Target, a C-type lectin domain-containing protein from Perciformes: MQEFGRAAKSEGSGLIEKKCLSLKGNLASVHSIEEYEFIQKLITQQSHGNPMTWIGGTDCQKNNIWFWSDGRPFFFTFWCAGEPNNAGGNQGCLRMNYGEHHCWDDFQCSHKLPSVCARNL

Starting nanobody: EVQLVESGGGLVQAGGSLRLSCAASGFTFSENRMTWYRQAPGKEREWVAAILRSGLLFYADSVKGRFTISRDNSKNTVYLQMNSLKPEDTAVYYCNVLLIRRGGGYNEYWGQGTQVTVSS

The site on the target comprised helical residues I33, E37, Q40, K41 and T44, together with N50, F75–A81, N97 and E100–H102 in loops. Both chains are numbered sequentially, without an antibody numbering scheme. Below, mutated residues belong to the nanobody and their contact partners to the target. All structures and binding changes were computed, not measured.

## Design 1

L52K+R53K+R102T+E108H altered four contacts. L52 lay against target E37, R53 formed a salt bridge with E34, R102 grazed F76, and E108 hydrogen-bonded to H101. Predicted affinity decreased, and no reliable binding pose emerged, so the cause was unclear.

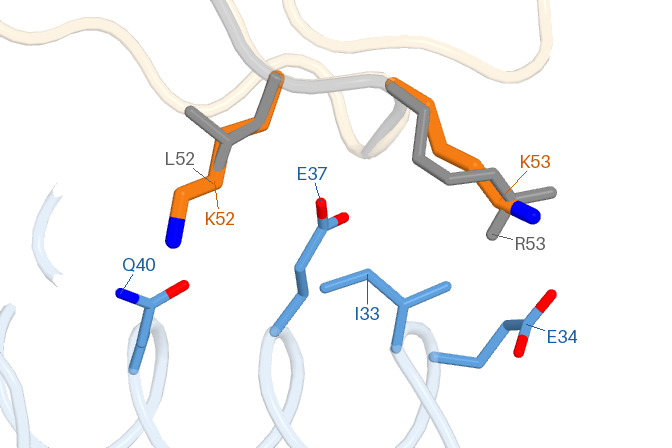
L52K and R53K overlaid on the earlier pose near target E34 and E37, with old side chains gray, new ones orange and target residues blue. Dashes in these pictures mark polar contacts in a single prediction; the text counts only contacts that most of the models share.

## Design 2

In F58Y+G104R+E108Y, the outgoing F58 rested on target N50 and H102, G104 brushed F76 and T77, and E108 bonded to H101. The design came out behind in the prediction, its pose uncertain. Tyrosine may have substituted poorly for the small acidic partner of H101.

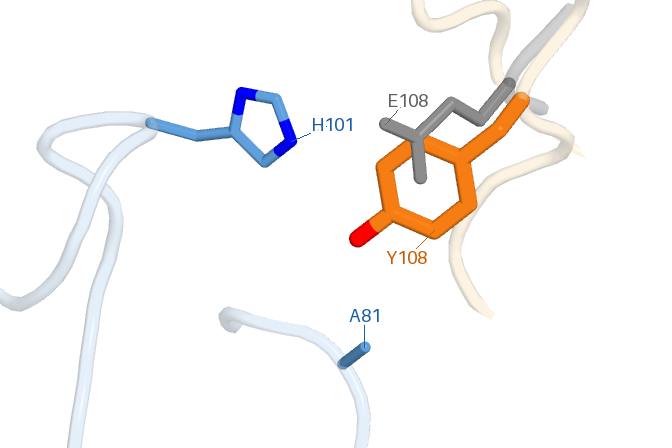
E108Y overlaid on the earlier pose beside target A81 and H101.

## Design 3

R53Y+I100A+R101Y replaced the arginine at target E34, an isoleucine against I33 and F78, and an arginine without steady contacts. Predicted affinity fell and docking became unreliable. Alanine was perhaps too short to cover that hydrophobic patch.

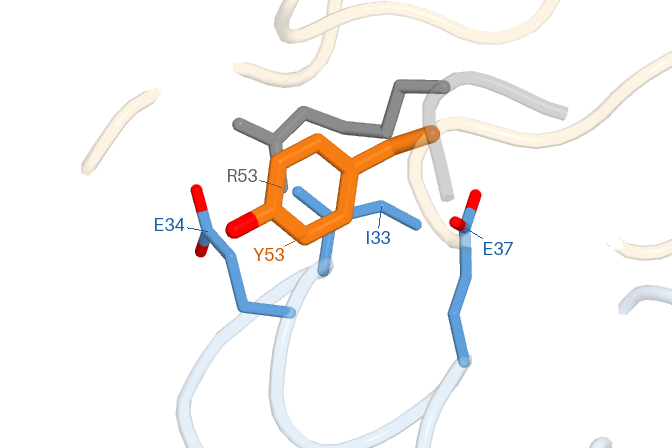
R53Y near target I33, E34 and E37.

## Design 4

L56V+L57I+N96L+I100V was also made from the starting nanobody. L56 touched target Q40 and T44, L57 had no steady partner, N96 grazed H101, and I100 covered I33 and F78. Predicted affinity increased greatly, making this the best design so far, and all four mutations were carried forward.

V56 now met target K41, while V100 kept I33 and F78 and added F76. I57 and L96 still made little or no contact. Elsewhere, nanobody R33 and L52 reached target Q40, and Y106 reached H101, although Y37 lost its hydrogen bond to H101. The compact valines may have let the surfaces settle together, but no mutation was tested alone.

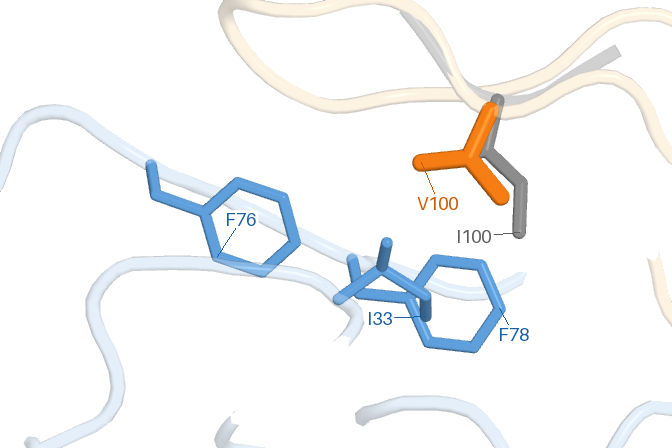
I100V among target I33, F76 and F78.

## Design 5

R53Q+R102Y+Y106H changed the salt bridge to target E34, a light contact with F76, and a tyrosine that lay on F78 and H101 while bonding to the A81 backbone. It finished far behind design 4 in the prediction, without a dependable pose. The smaller histidine possibly could not span those partners.

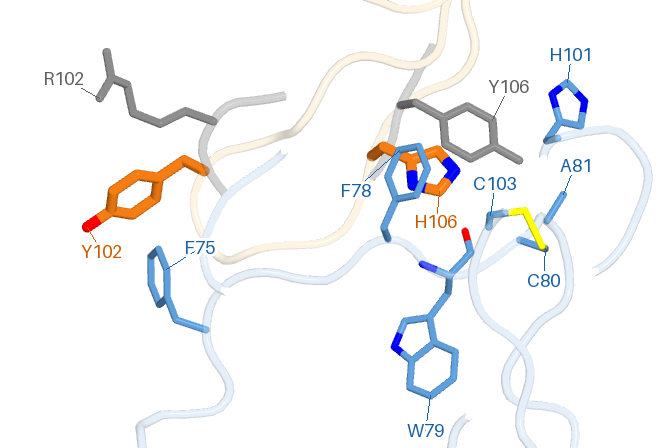
Y106H and R102Y near target F75, F78, A81 and H101.

## Design 6

L98R+G104T+Y106R replaced two side chains resting on target H101 and the glycine near F76 and T77. Predicted affinity dropped sharply, and the model could not place the nanobody reliably. Flexible, charged arginines were probably poor replacements for leucine and tyrosine against the target's rings.

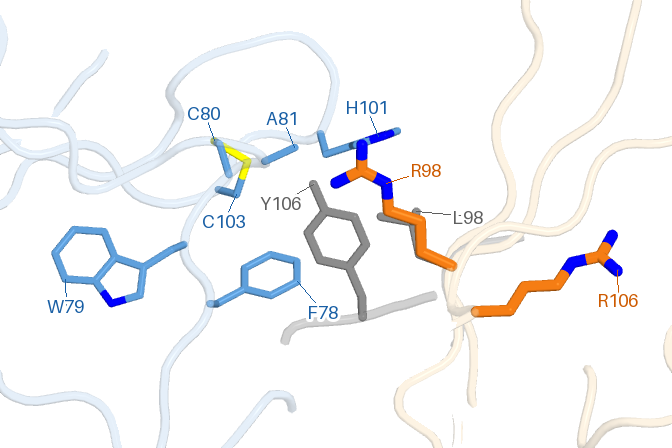
Y106R and L98R overlaid on the earlier pose near target F78 and H101.

## Design 7

Before L52N+L99V+G105K, L52 touched target E37 and Q40, L99 had no steady contact, and G105 formed a backbone hydrogen bond with T77. The combination came out ahead in the prediction and became the best design so far.

N52 stayed against E37 and hydrogen-bonded to Q40, suggesting that a small polar residue suited this polar helix face. V99 made no steady contact, and K105 only grazed T77. Nanobody R33 gave up target E37, Q40 and F78 for new contacts with the E100 backbone, H101 and H102. Either that shift or the new bond might have contributed.

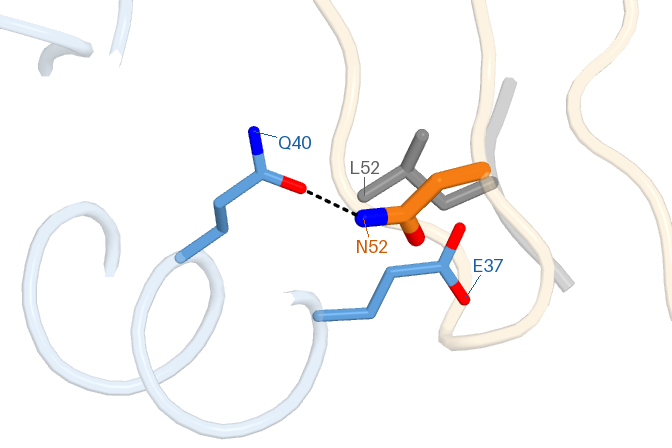
L52N beside target E37 and Q40.

## Design 8

I57G+G103S+Y106G involved backbone hydrogen bonds from I57 to target N50 and from G103 to T77, plus the Y106 ring on F78 and H101. Against design 7, predicted affinity decreased steeply, with no trustworthy pose. Removing the ring likely left those aromatic residues uncovered.

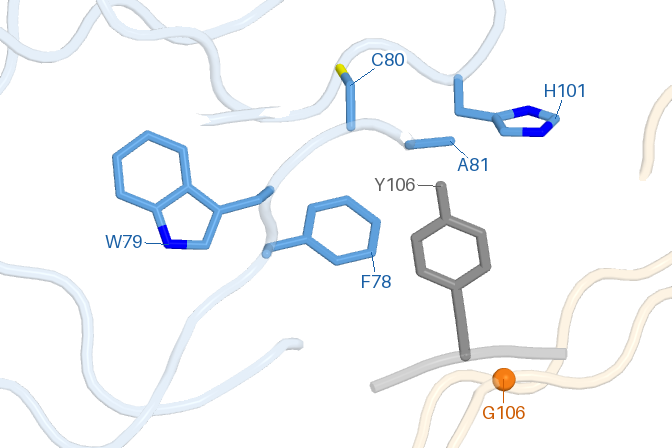
Y106G overlaid on the earlier pose near target F78 and H101.

## Design 9

R33N+R53Y+L98Y exchanged the arginine bonded to target E100–H102, the arginine paired with E34 and E37, and the leucine on H101. The prediction put it far behind and left its placement unresolved. Asparagine probably lacked the reach to maintain the bonds of R33.

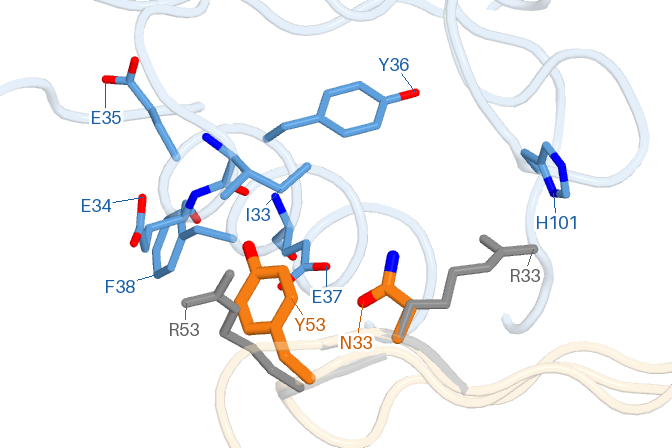
R33N and R53Y overlaid on the earlier pose near target E34, E37 and H101.

## Design 10

For F58R+R102K+G103L, the original contacts were with target N50 and H102, F76 (lightly), and the T77 backbone, respectively. A large decrease in predicted affinity followed, along with an uncertain pose. Arginine may have fitted worse than a flat ring, or leucine may have restricted the loop at G103.

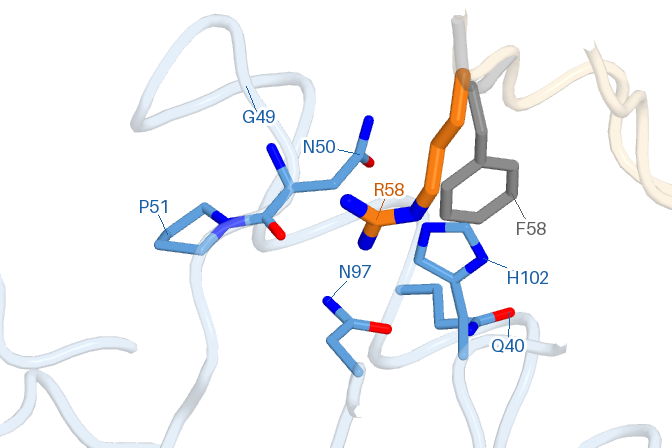
F58R overlaid on the earlier pose near target N50 and H102.

## Design 11

I57E+K105L+Y106F changed the residue whose backbone bonded to target N50, the lysine grazing T77, and the tyrosine on F78 and H101. It came out far behind in the prediction, lacking a reliable pose. Phenylalanine preserved the ring, so the contacts offered no clear explanation.

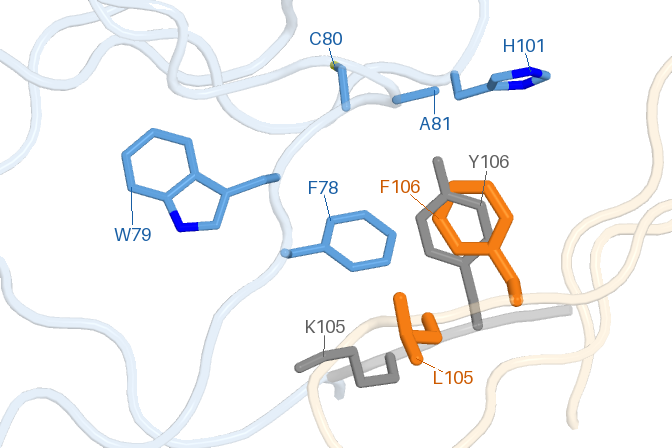
Y106F and K105L near target F78, A81 and H101.

## Design 12

V56Y+I57T+Y106F paired the same ring substitution with changes to V56, on target K41, and I57, bonded to N50. Predicted affinity decreased greatly and the pose was doubtful. The tyrosine hydroxyl, which had bonded to target A81 in earlier designs, might have mattered, but both designs carrying Y106F also changed I57.

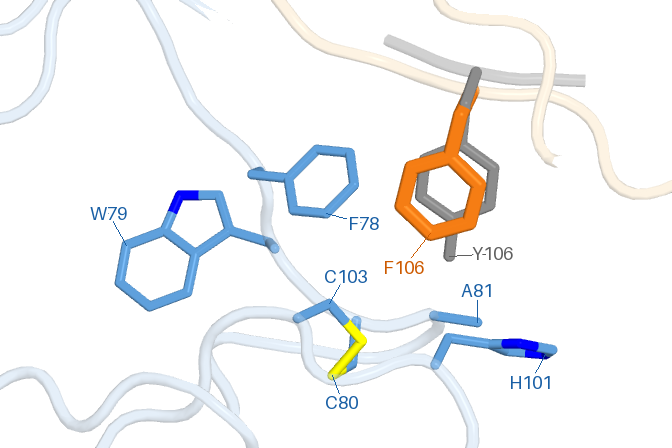
Y106F near target F78, W79, A81 and H101.

## Design 13

L98F+V100L+E108D made conservative substitutions at L98 and E108, both touching target H101, and at V100, on I33 and F78. Predicted affinity fell substantially, and no convincing pose remained. Shape may have counted as much as chemistry, since leucine branches differently from valine and aspartate is shorter than glutamate.

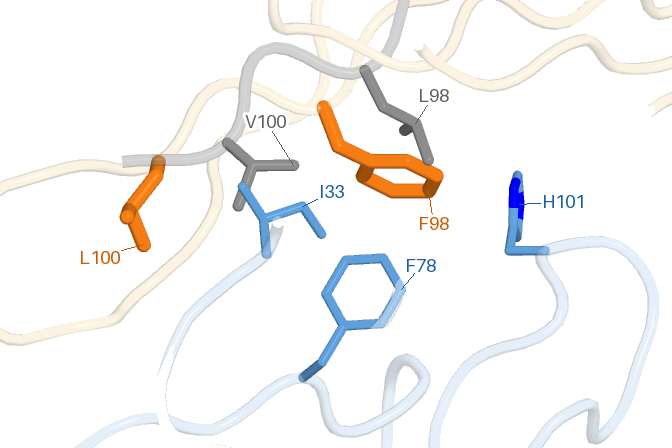
L98F and V100L near target I33, F78 and H101.

## Design 14

R53K+F58Y+E108Y revisited the residues facing target E34 and E37, N50 and H102, and H101, respectively. The design trailed far behind in the prediction, with uncertain docking. It shared F58Y+E108Y with design 2, which cast suspicion on that pair without separating its members.

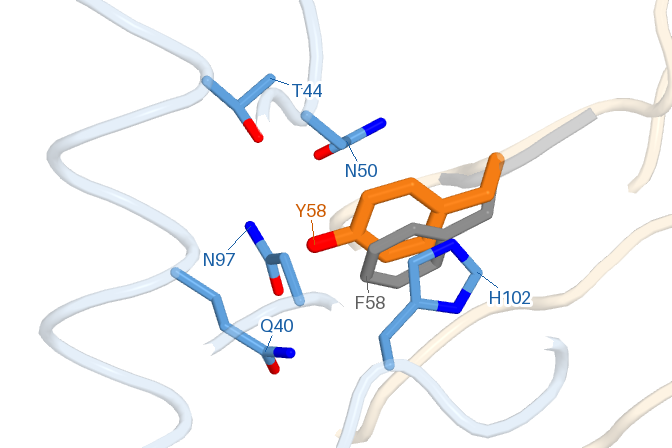
F58Y overlaid on the earlier pose near target N50 and H102.

## Design 15

R33N+F58W+L96I replaced the arginine on target E100–H102, the phenylalanine on N50 and H102, and a leucine grazing H101. Predicted affinity was much lower, and the pose could not be trusted. Changing two partners of H102 together plausibly disturbed the fit around that loop.

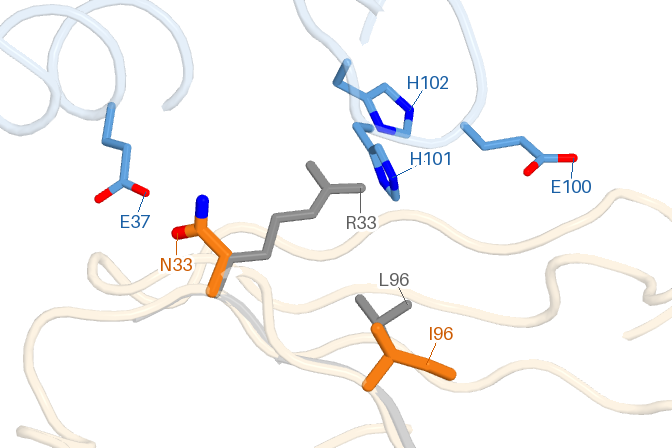
R33N and L96I overlaid on the earlier pose near target E100, H101 and H102.

## Design 16

In E31I+N52T+R53L, the outgoing E31 had no steady contact, N52 touched target E37 and bonded to Q40, and R53 formed salt bridges with E34 and E37. Predicted affinity increased over design 7, and this became the best design so far.

T52 hydrogen-bonded to E37, L53 only brushed it, and I31 had no steady partner. Nanobody S54 gained hydrogen bonds to target E37 and K41, while I57 lost its bond to N50. The salt bridges were therefore dispensable in this combination, perhaps because short hydroxyl side chains took over at E37.

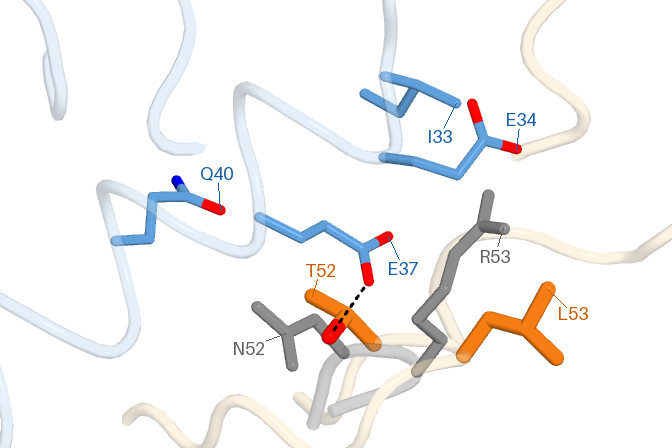
N52T and R53L near target E34, E37 and Q40.

## Design 17

R33Y+F58L+E108H altered three partners of the target's histidine loop: R33 on E100–H102, F58 on H102 and nearby N50, and E108 on H101. It came out far behind design 16 in the prediction, with no dependable pose. The replacements probably could not reproduce the hydrogen-bond network.

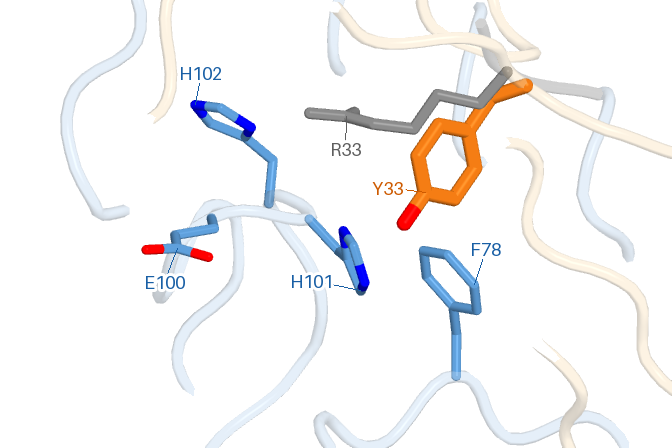
R33Y overlaid on the earlier pose near target E100, H101 and H102.

## Design 18

T52A+S54H+V56K changed the two hydroxyl side chains bonded to target E37 and the valine against E37, Q40 and K41. Predicted affinity decreased sharply, leaving the pose uncertain. Losing both hydroxyls likely hurt, and the new lysine may have repelled target K41.

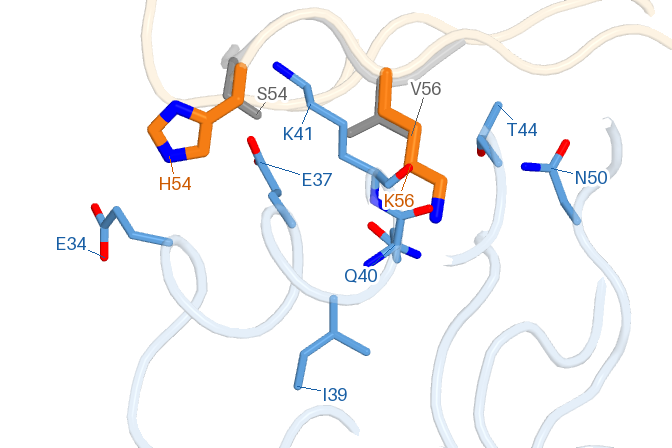
V56K and S54H overlaid on the earlier pose near target E37, Q40 and K41.

## What the target wants

Design 16 was best overall, with a confidently modelled interface and predicted affinity far above that of the starting nanobody.

Its sequence: EVQLVESGGGLVQAGGSLRLSCAASGFTFSINRMTWYRQAPGKEREWVAAITLSGVIFYADSVKGRFTISRDNSKNTVYLQMNSLKPEDTAVYYCLVLVVRRGGKYNEYWGQGTQVTVSS

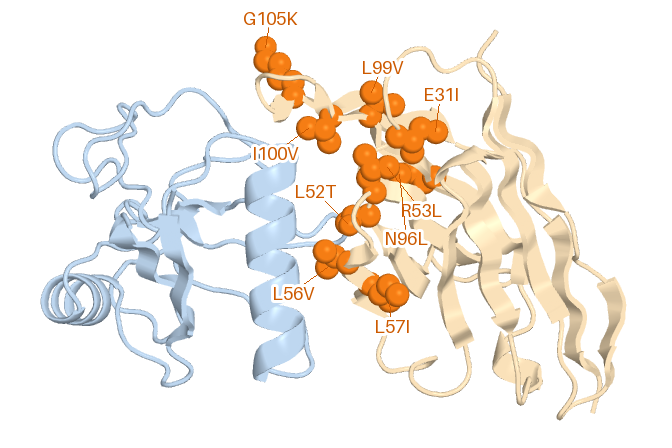
The final complex, with the target pale blue, the nanobody pale orange and side chains differing from the start as orange spheres.

Because mutations always came in groups, preferences at single positions remained inferences. Along the target helix at E37, Q40 and K41, the predictions favored short side chains: nanobody T52 and S54 for hydrogen bonding and V56 for packing. The hydrophobic patch at target I33 and F78 suited the β-branched V100, with the Y106 ring covering F78 and H101 and bonding to A81. Nanobody G103 supplied a backbone bond to target T77.

Around target E100–H102, the predictions favored keeping the long, hydrogen-bonding R33, the acidic E108, and the nonpolar L98 and F58. Framework residues Y37, R45 and W47, which were never varied, also engaged target E100. Every design that changed nanobody position 33, 58, 98, 106 or 108 came out behind in the prediction, so even conservative substitutions there looked best avoided, as did bulky or positively charged residues at 52 and 56.